Designing a nanobody against PilZ

Target, the type IV pilus assembly protein PilZ from Gammaproteobacteria: MSNAGSGGFLNHKFQDGASLYAAYMPFLKDGGVFIATHRQFNMGDEVFLALSFLDDPQKFGVTGKVVWLTPRGAQTGKPAGAGFQFVEDEQNVKQHIEQLLTGTLSSARPTHTL

Starting nanobody, numbered sequentially like the target: QVQLQESGGGLVQAGGSLRLSCAASGRTDSIDYMGWFRQAPGKEREFVAAIEWSDGTANYADSVKGRFTISRDNAKNTVYLQMNSLKPEDTAVYYCAAFEVGSFSQDDGYWGQGTQVTVSS

Backbone model:
Amino acid sequence: MSNAGSGGFLNHKFQDGASLYAAYMPFLKDGGVFIATHRQFNMGDEVFLALSFLDDPQKFGVTGKVVWLTPRGAQTGKPAGAGFQFVEDEQNVKQHIEQLLTGTLSSARPTHTL
Amino acid sequence: QVQLQESGGGLVQAGGSLRLSCAASGRTDSIDYMGWFRQAPGKEREFVAAIEWSDGTANYADSVKGRFTISRDNAKNTVYLQMNSLKPEDTAVYYCAAFEVGSFSQDDGYWGQGTQVTVSS
């Protein structure tokens, strides 16, 4: 069985606003994102996240700490994966996400974590 | 397409220092980040440090902040990890990695073969 920690690294593209809204975790201090994945993590793991968003050619790197786990087969209908709280957000990924989601953050629409 | 060669590992006493190097070759013009990861016996590989290739912005895991410094030399396509105040818990195989942001695969990256760092008490 391969090691699910794959070197503490995830590369992820959020393809559209709906998927980004579903992934964003604004309730965390400094923000965070849920990333759907079959890779396995432990709570508290620090992972380097390489992120890109929508049609924006800008590329971002941020350290994420695992604060949420949704295991495969969970009965909530939520995708398997992990939620990462941003730790060292030198490139202002939180602000970038919030700008992309302007107008949708107050929605009652379900997310991957709520 | 990108080859990474680590060097500088070895045996050192606690409190000592080591400097790791990683030279990149091949098609390196698409690399956005380079970094260091480590794997101790019986543990999963964990993030240590990464540096943005174009502007030198660095990220560190909490366990190494203030002790380790990542830097780069663009002319040599080389990234360094200066490790100071080493502790026995820093013992691990250290892997160099290079990443292109925005790929289609979550596992996309180039990895070296690793270099052993052993810190004796």

All structures and binding effects here are computed, and only experiments could confirm them.

1. What verdict would you give F99→G for binding the target? Very unfavourable; predicted binding falls sharply. In the starting design, the running best for now, F99 of the binder's CDR3 rests against target F9. With glycine there, no reliable complex emerges. Glycine removes the hydrophobic side chain and loosens the backbone, and either could unseat the loop.

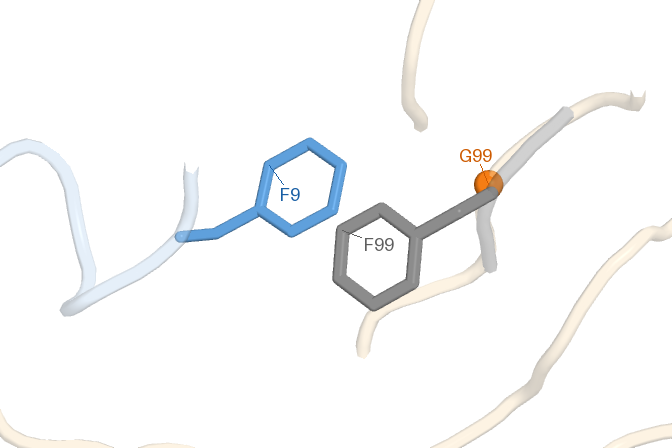
F99→G on the earlier pose beside target F9, with the old side chain gray, the new one orange and target residues blue. The close-ups each come from a single predicted structure, whose polar contacts are dashed; the text counts only contacts that most of the models share.

2. Does Y33→I make a better or a worse binder? A much worse one, by prediction. Y33 in CDR1 lies against target F48, F60 and G61, and hydrogen-bonds to Q91 and the G61 backbone. The isoleucine design finds no dependable pose, probably because it lacks both the broad ring and the hydroxyl that suit this partly polar patch.

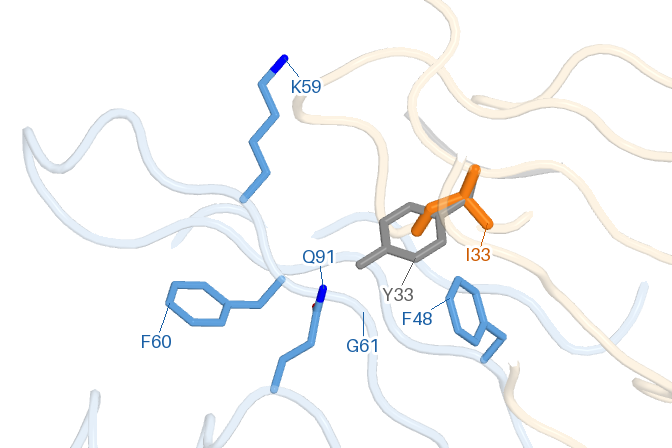
Y33→I on the earlier pose, with target F48, K59, F60, G61 and Q91.

3. How does S105→T look for binding? Promising: predicted binding improves, and this design becomes the running best. Either residue at this CDR3 position only grazes target N11. Elsewhere, framework R45 gains a hydrogen bond to the backbone of target G7. Threonine's branch may steady the loop, but its own contacts do not explain the gain.

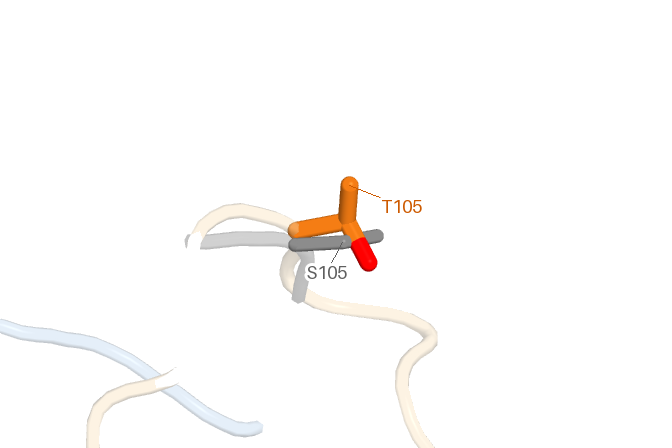
S105→T, with no target residue near enough to draw.

4. What is your verdict on A58→I? Unfavourable; predicted binding goes down, so alanine stays. This CDR2 position hardly reaches target E90 before or after, but the neighbouring binder residue N59 loses its hydrogen bond to the backbone of target E88. The bulky side chain may nudge its neighbour out of place.

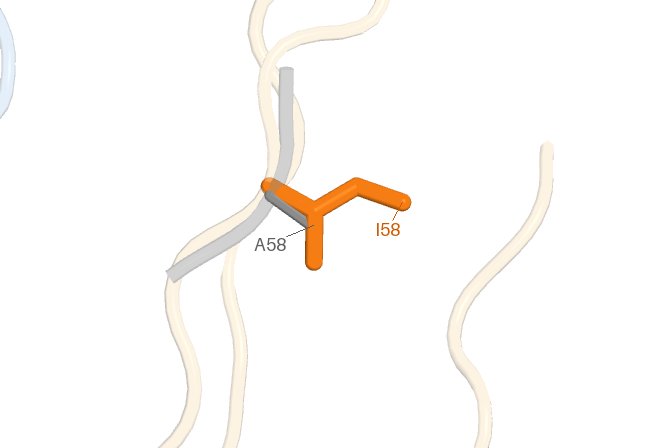
A58→I, with no target residue in drawing range.

5. Is the binder better or worse with F99→I? Better, in the prediction, and this is the new running best. Isoleucine keeps the contact with target F9 and adds one with K59. The pose shifts: binder Y33 trades target F60 for F9 and K59, binder F37 reaches target G7, and binder D32 loses its salt bridge to K59. Position 99 thus needs no ring, and a more compact hydrophobic side chain may let the surfaces settle together differently.

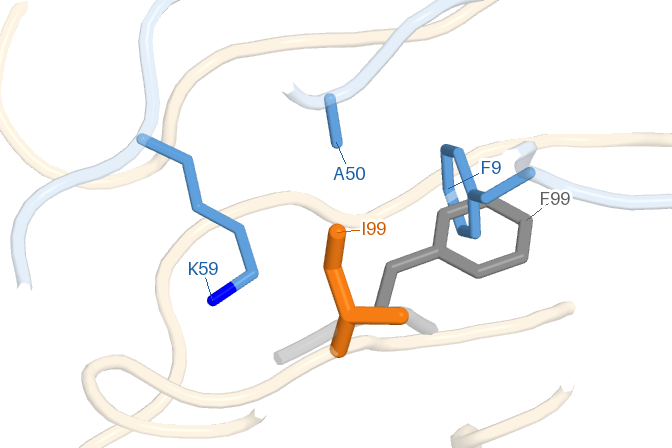
F99→I with target F9, A50 and K59.

6. How do G102→F and F104→L look together? Very poor; predicted binding deteriorates greatly. In CDR3, G102 forms a backbone-to-backbone hydrogen bond with target P57, and F104 leans on target K13. Neither replacement holds a lasting contact. The pose moves, bringing framework E44 and E46 near the like charges of target D45 and E46. The loop may depend on glycine's flexibility, though this pair cannot separate the two effects.

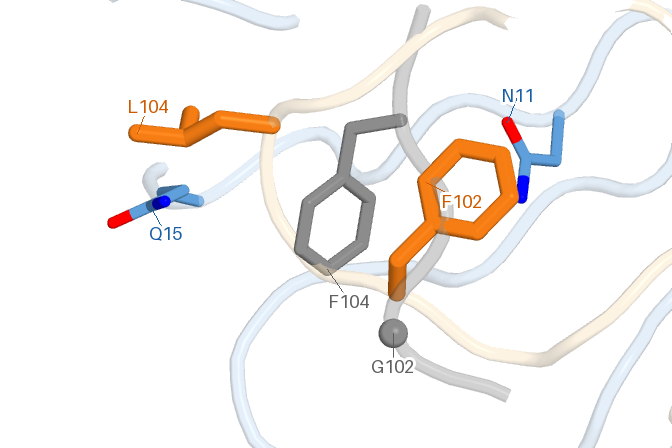
G102→F and F104→L near target N11 and Q15, with the old binder laid onto the new pose.

7. What verdict does Q106→L earn? Strongly unfavourable; expected binding drops steeply. Q106 in CDR3 sits against target L10 and T37, pairs backbones with N11, and hydrogen-bonds to H12, T37 and the A36 backbone. Leucine leaves the complex without a credible pose. It is similar in size but has no amide, so it presumably strands those polar partners.

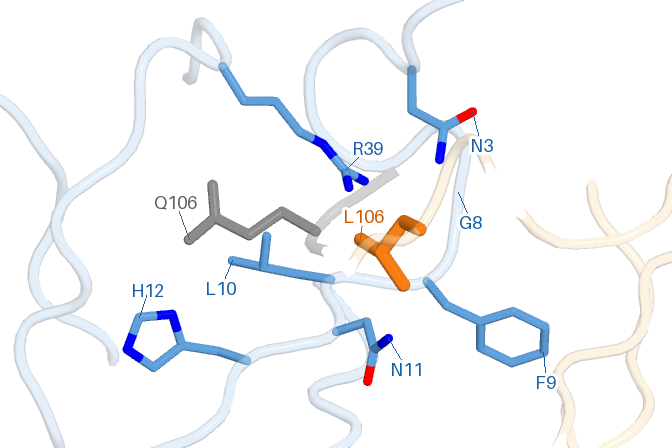
Q106→L on the earlier pose, with target residues including L10, N11, H12 and R39.

8. Would I99→F with Q106→I give a better or a worse binder? A far worse one is predicted, with no trustworthy pose. Binder I99 had touched target F9 and K59, while Q106 held the polar network around target H12 and T37. Phenylalanine at 99 supported a complex earlier, so suspicion falls mainly on again replacing the glutamine with a hydrocarbon.

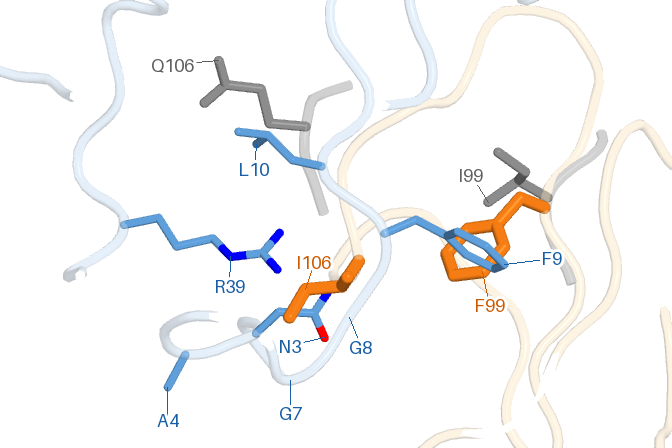
I99→F and Q106→I on the earlier pose, with target residues including F9, L10 and R39.

9. How does the pair A50→L and I99→V look? Very poor; modelled binding falls away, and no convincing pose remains. Binder A50 in CDR2 fits against target F48, where leucine may be too large. Valine, meanwhile, shortens the side chain that meets target F9 and K59. Either substitution could be responsible.

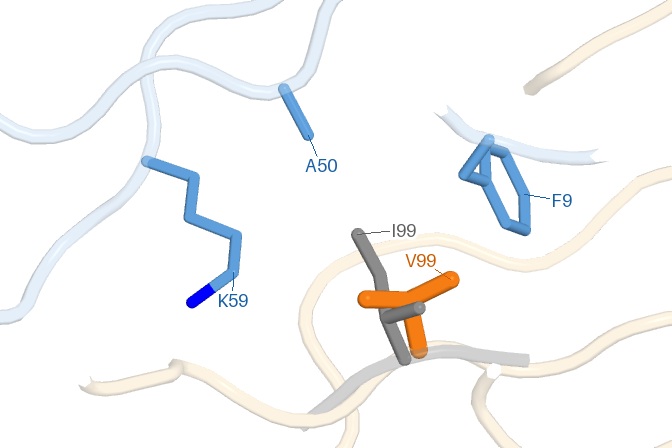
I99→V on the earlier pose, with target F9, A50 and K59.

10. What verdict would you give I99→V with S103→T? Very unfavourable; predicted binding is much weaker. Valine keeps target F9 but exchanges K59 for N11. In CDR3, S103 had hydrogen-bonded to target N11 and K59, whereas threonine merely brushes N11. The pose shifts, and binder Y33 loses its hold on target G61. An extra methyl may crowd the loop, but valine appears in this setback and the previous one, so it is also suspect.

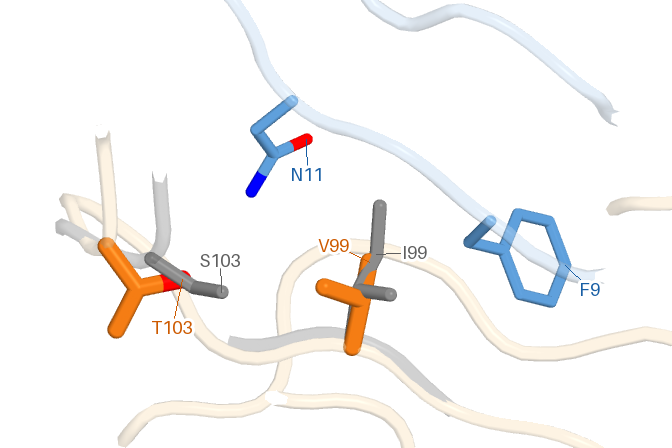
I99→V and S103→T with target F9 and N11, the old binder laid onto the new pose.

11. Do D32→S and E52→A make a better or a worse binder? A better one, as computed, and both pass into the running best. In CDR1, serine still touches target K59 but gives up aspartate's hydrogen bond to its backbone. Position 52 in CDR2 only skims target Q91 either way. Binder Q106 gains a backbone hydrogen bond to target R39, while I99 loses K59. Shedding negative charge might help near the target's acidic E88 and E90, though the contacts offer no clear cause.

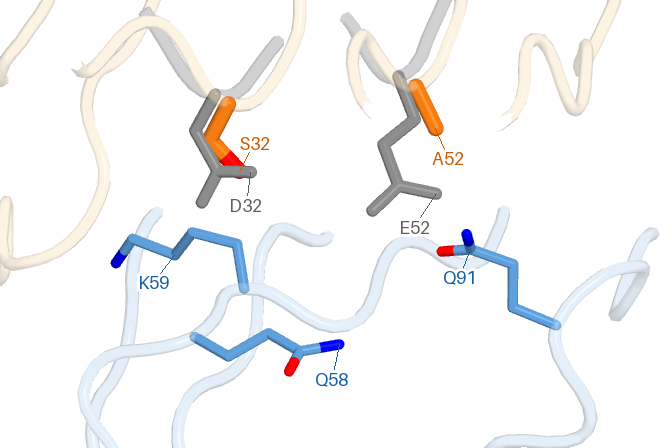
D32→S and E52→A with target Q58, K59 and Q91.

12. How does F104→L look by itself? Unremarkable, with predicted binding about unchanged, so the running best stands. The ring lies against target K13, S52 and P57, while leucine makes only glancing contact with N11 and K13. Since that loss is tolerated, G102→F is the likelier cause of the drop in design 6, although the background has since changed.

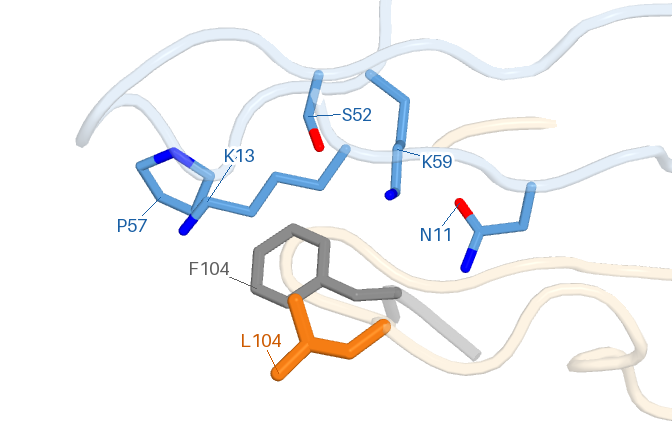
F104→L with target N11, K13, S52, P57 and K59.

13. What is the verdict on F104→G? Neutral; predicted binding is essentially flat, and the substitution is not kept. Glycine gives up the ring's packing and just brushes target N11, H12, K13 and K59. Some contacts rearrange, with binder Y33 exchanging target F9 for F60. A side chain can evidently touch several residues yet contribute little overall.

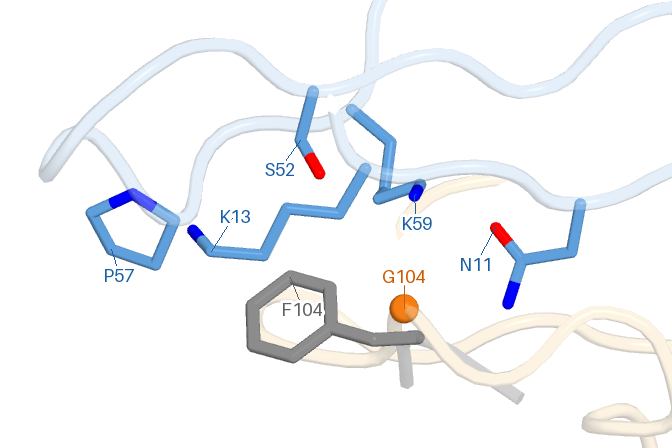
F104→G with target N11, K13, S52, P57 and K59.

14. Is the binder better or worse with Y33→G and A98→L? Far worse, by prediction, with no reliable placement. Glycine strips away Y33's packing on target F9, F48, K59 and G61, along with its hydrogen bonds. Binder A98 in CDR3 had scarcely met target F9. Given design 2, losing tyrosine could be enough, though the added leucine may also interfere.

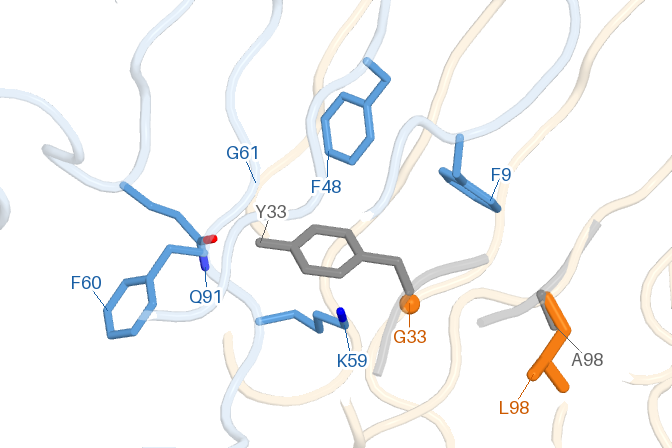
Y33→G and A98→L on the earlier pose, with target residues including F9, F48, G61 and Q91.

15. How do A50→Y and D107→E look for binding? Very poor; computed binding deteriorates sharply, and no pose is dependable. Tyrosine puts a large ring where alanine meets target F48. D107 in CDR3 touches target S2 and N3 and forms a salt bridge with R39, and glutamate keeps the charge but lengthens its reach. Crowding at 50 would fit design 9 too, but neither substitution is tested alone.

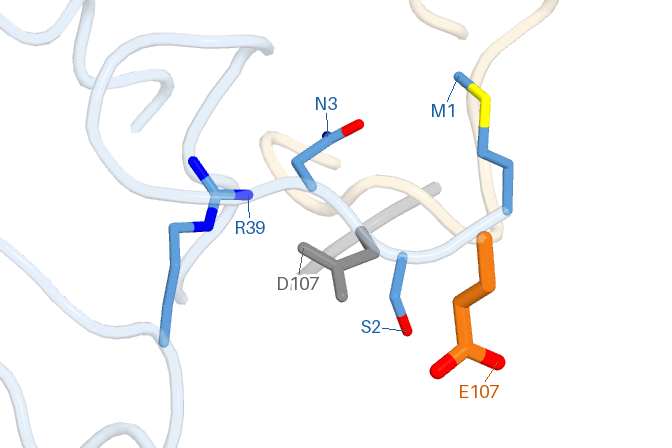
D107→E on the earlier pose, with target M1, S2, N3 and R39.

16. What verdict would you give A58→S? Neutral; expected binding holds level, and alanine remains. Both residues lie at the fringe of target E88 and E90. Set beside isoleucine in design 4, this suggests that staying small matters more here than polarity.

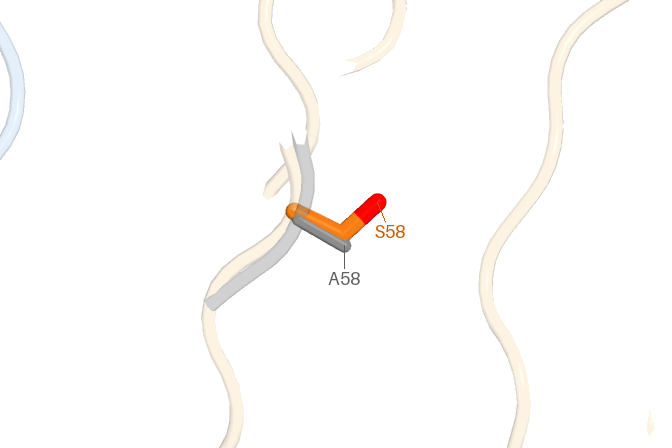
A58→S, with no target residue close enough to show.

17. Does the reversal S32→D make a better or a worse binder? Neither; it stays comparable in the prediction, and serine is retained. Both side chains touch target K59, although binder residues 101, 102 and 104 lose their contacts with target P57. Because restoring aspartate costs so little, E52→A is the likelier source of the gain in design 11.

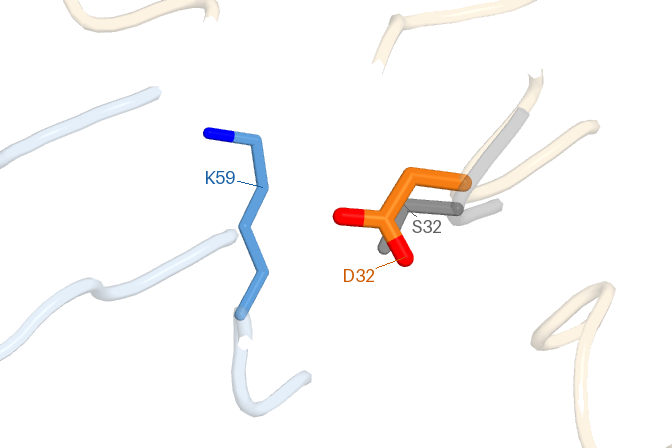
S32→D with target K59.

18. How does T57→I look? Unremarkable, with modelled binding much the same, so the running best is unchanged. Both branched side chains at this CDR2 position rest against target E90 and Q91. The hydroxyl seems dispensable, and extra hydrocarbon appears to gain nothing beside these polar residues.

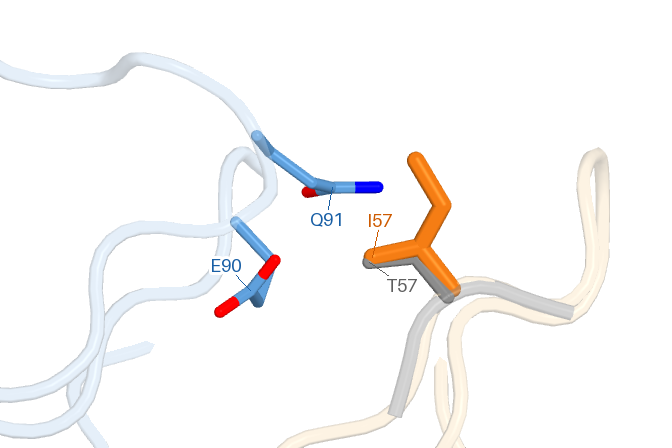
T57→I with target E90 and Q91.

The best design overall is design 11, carrying D32→S, E52→A, F99→I and S105→T. It is predicted to bind far better than the starting nanobody, and its modelled interface is confident.

Final sequence: QVQLQESGGGLVQAGGSLRLSCAASGRTDSISYMGWFRQAPGKEREFVAAIAWSDGTANYADSVKGRFTISRDNAKNTVYLQMNSLKPEDTAVYYCAAIEVGSFTQDDGYWGQGTQVTVSS

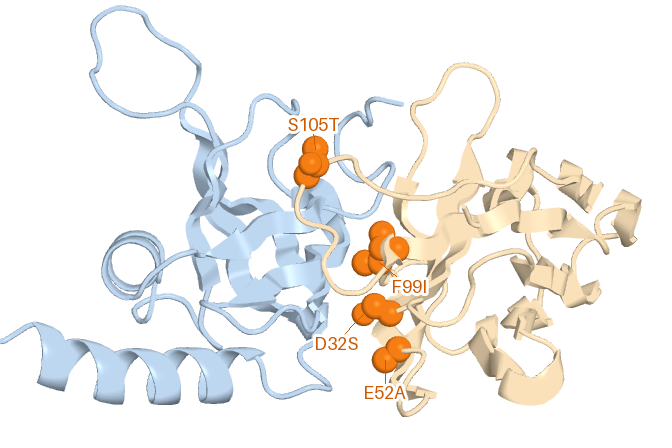
The final complex, with the target pale blue, the binder pale orange and the side chains changed from the start as orange spheres.

What does PilZ want from a binder? The predictions favour three main anchors: tyrosine at binder position 33 to cover target F48 and hydrogen-bond to G61 and Q91, a substantial hydrophobic side chain at 99 against target F9, and glutamine at 106 for the polar site formed by target H12, A36 and T37. At 99, isoleucine does best of the residues tried. Threonine is favoured at 105, and probably alanine over glutamate at 52, although neither makes much direct contact.

On less certain evidence from paired substitutions, the predictions also favour keeping binder A50 small against target F48, G102 and S103 for the loop's hydrogen bonds to target P57, N11 and K59, and D107 opposite target R39. Binder positions 32, 57 and 104 tolerate the alternatives tried. The changes to avoid are removing the ring and hydroxyl at 33, emptying 99, making 106 hydrophobic, and adding bulk at 58 or, probably, at 50 and 102.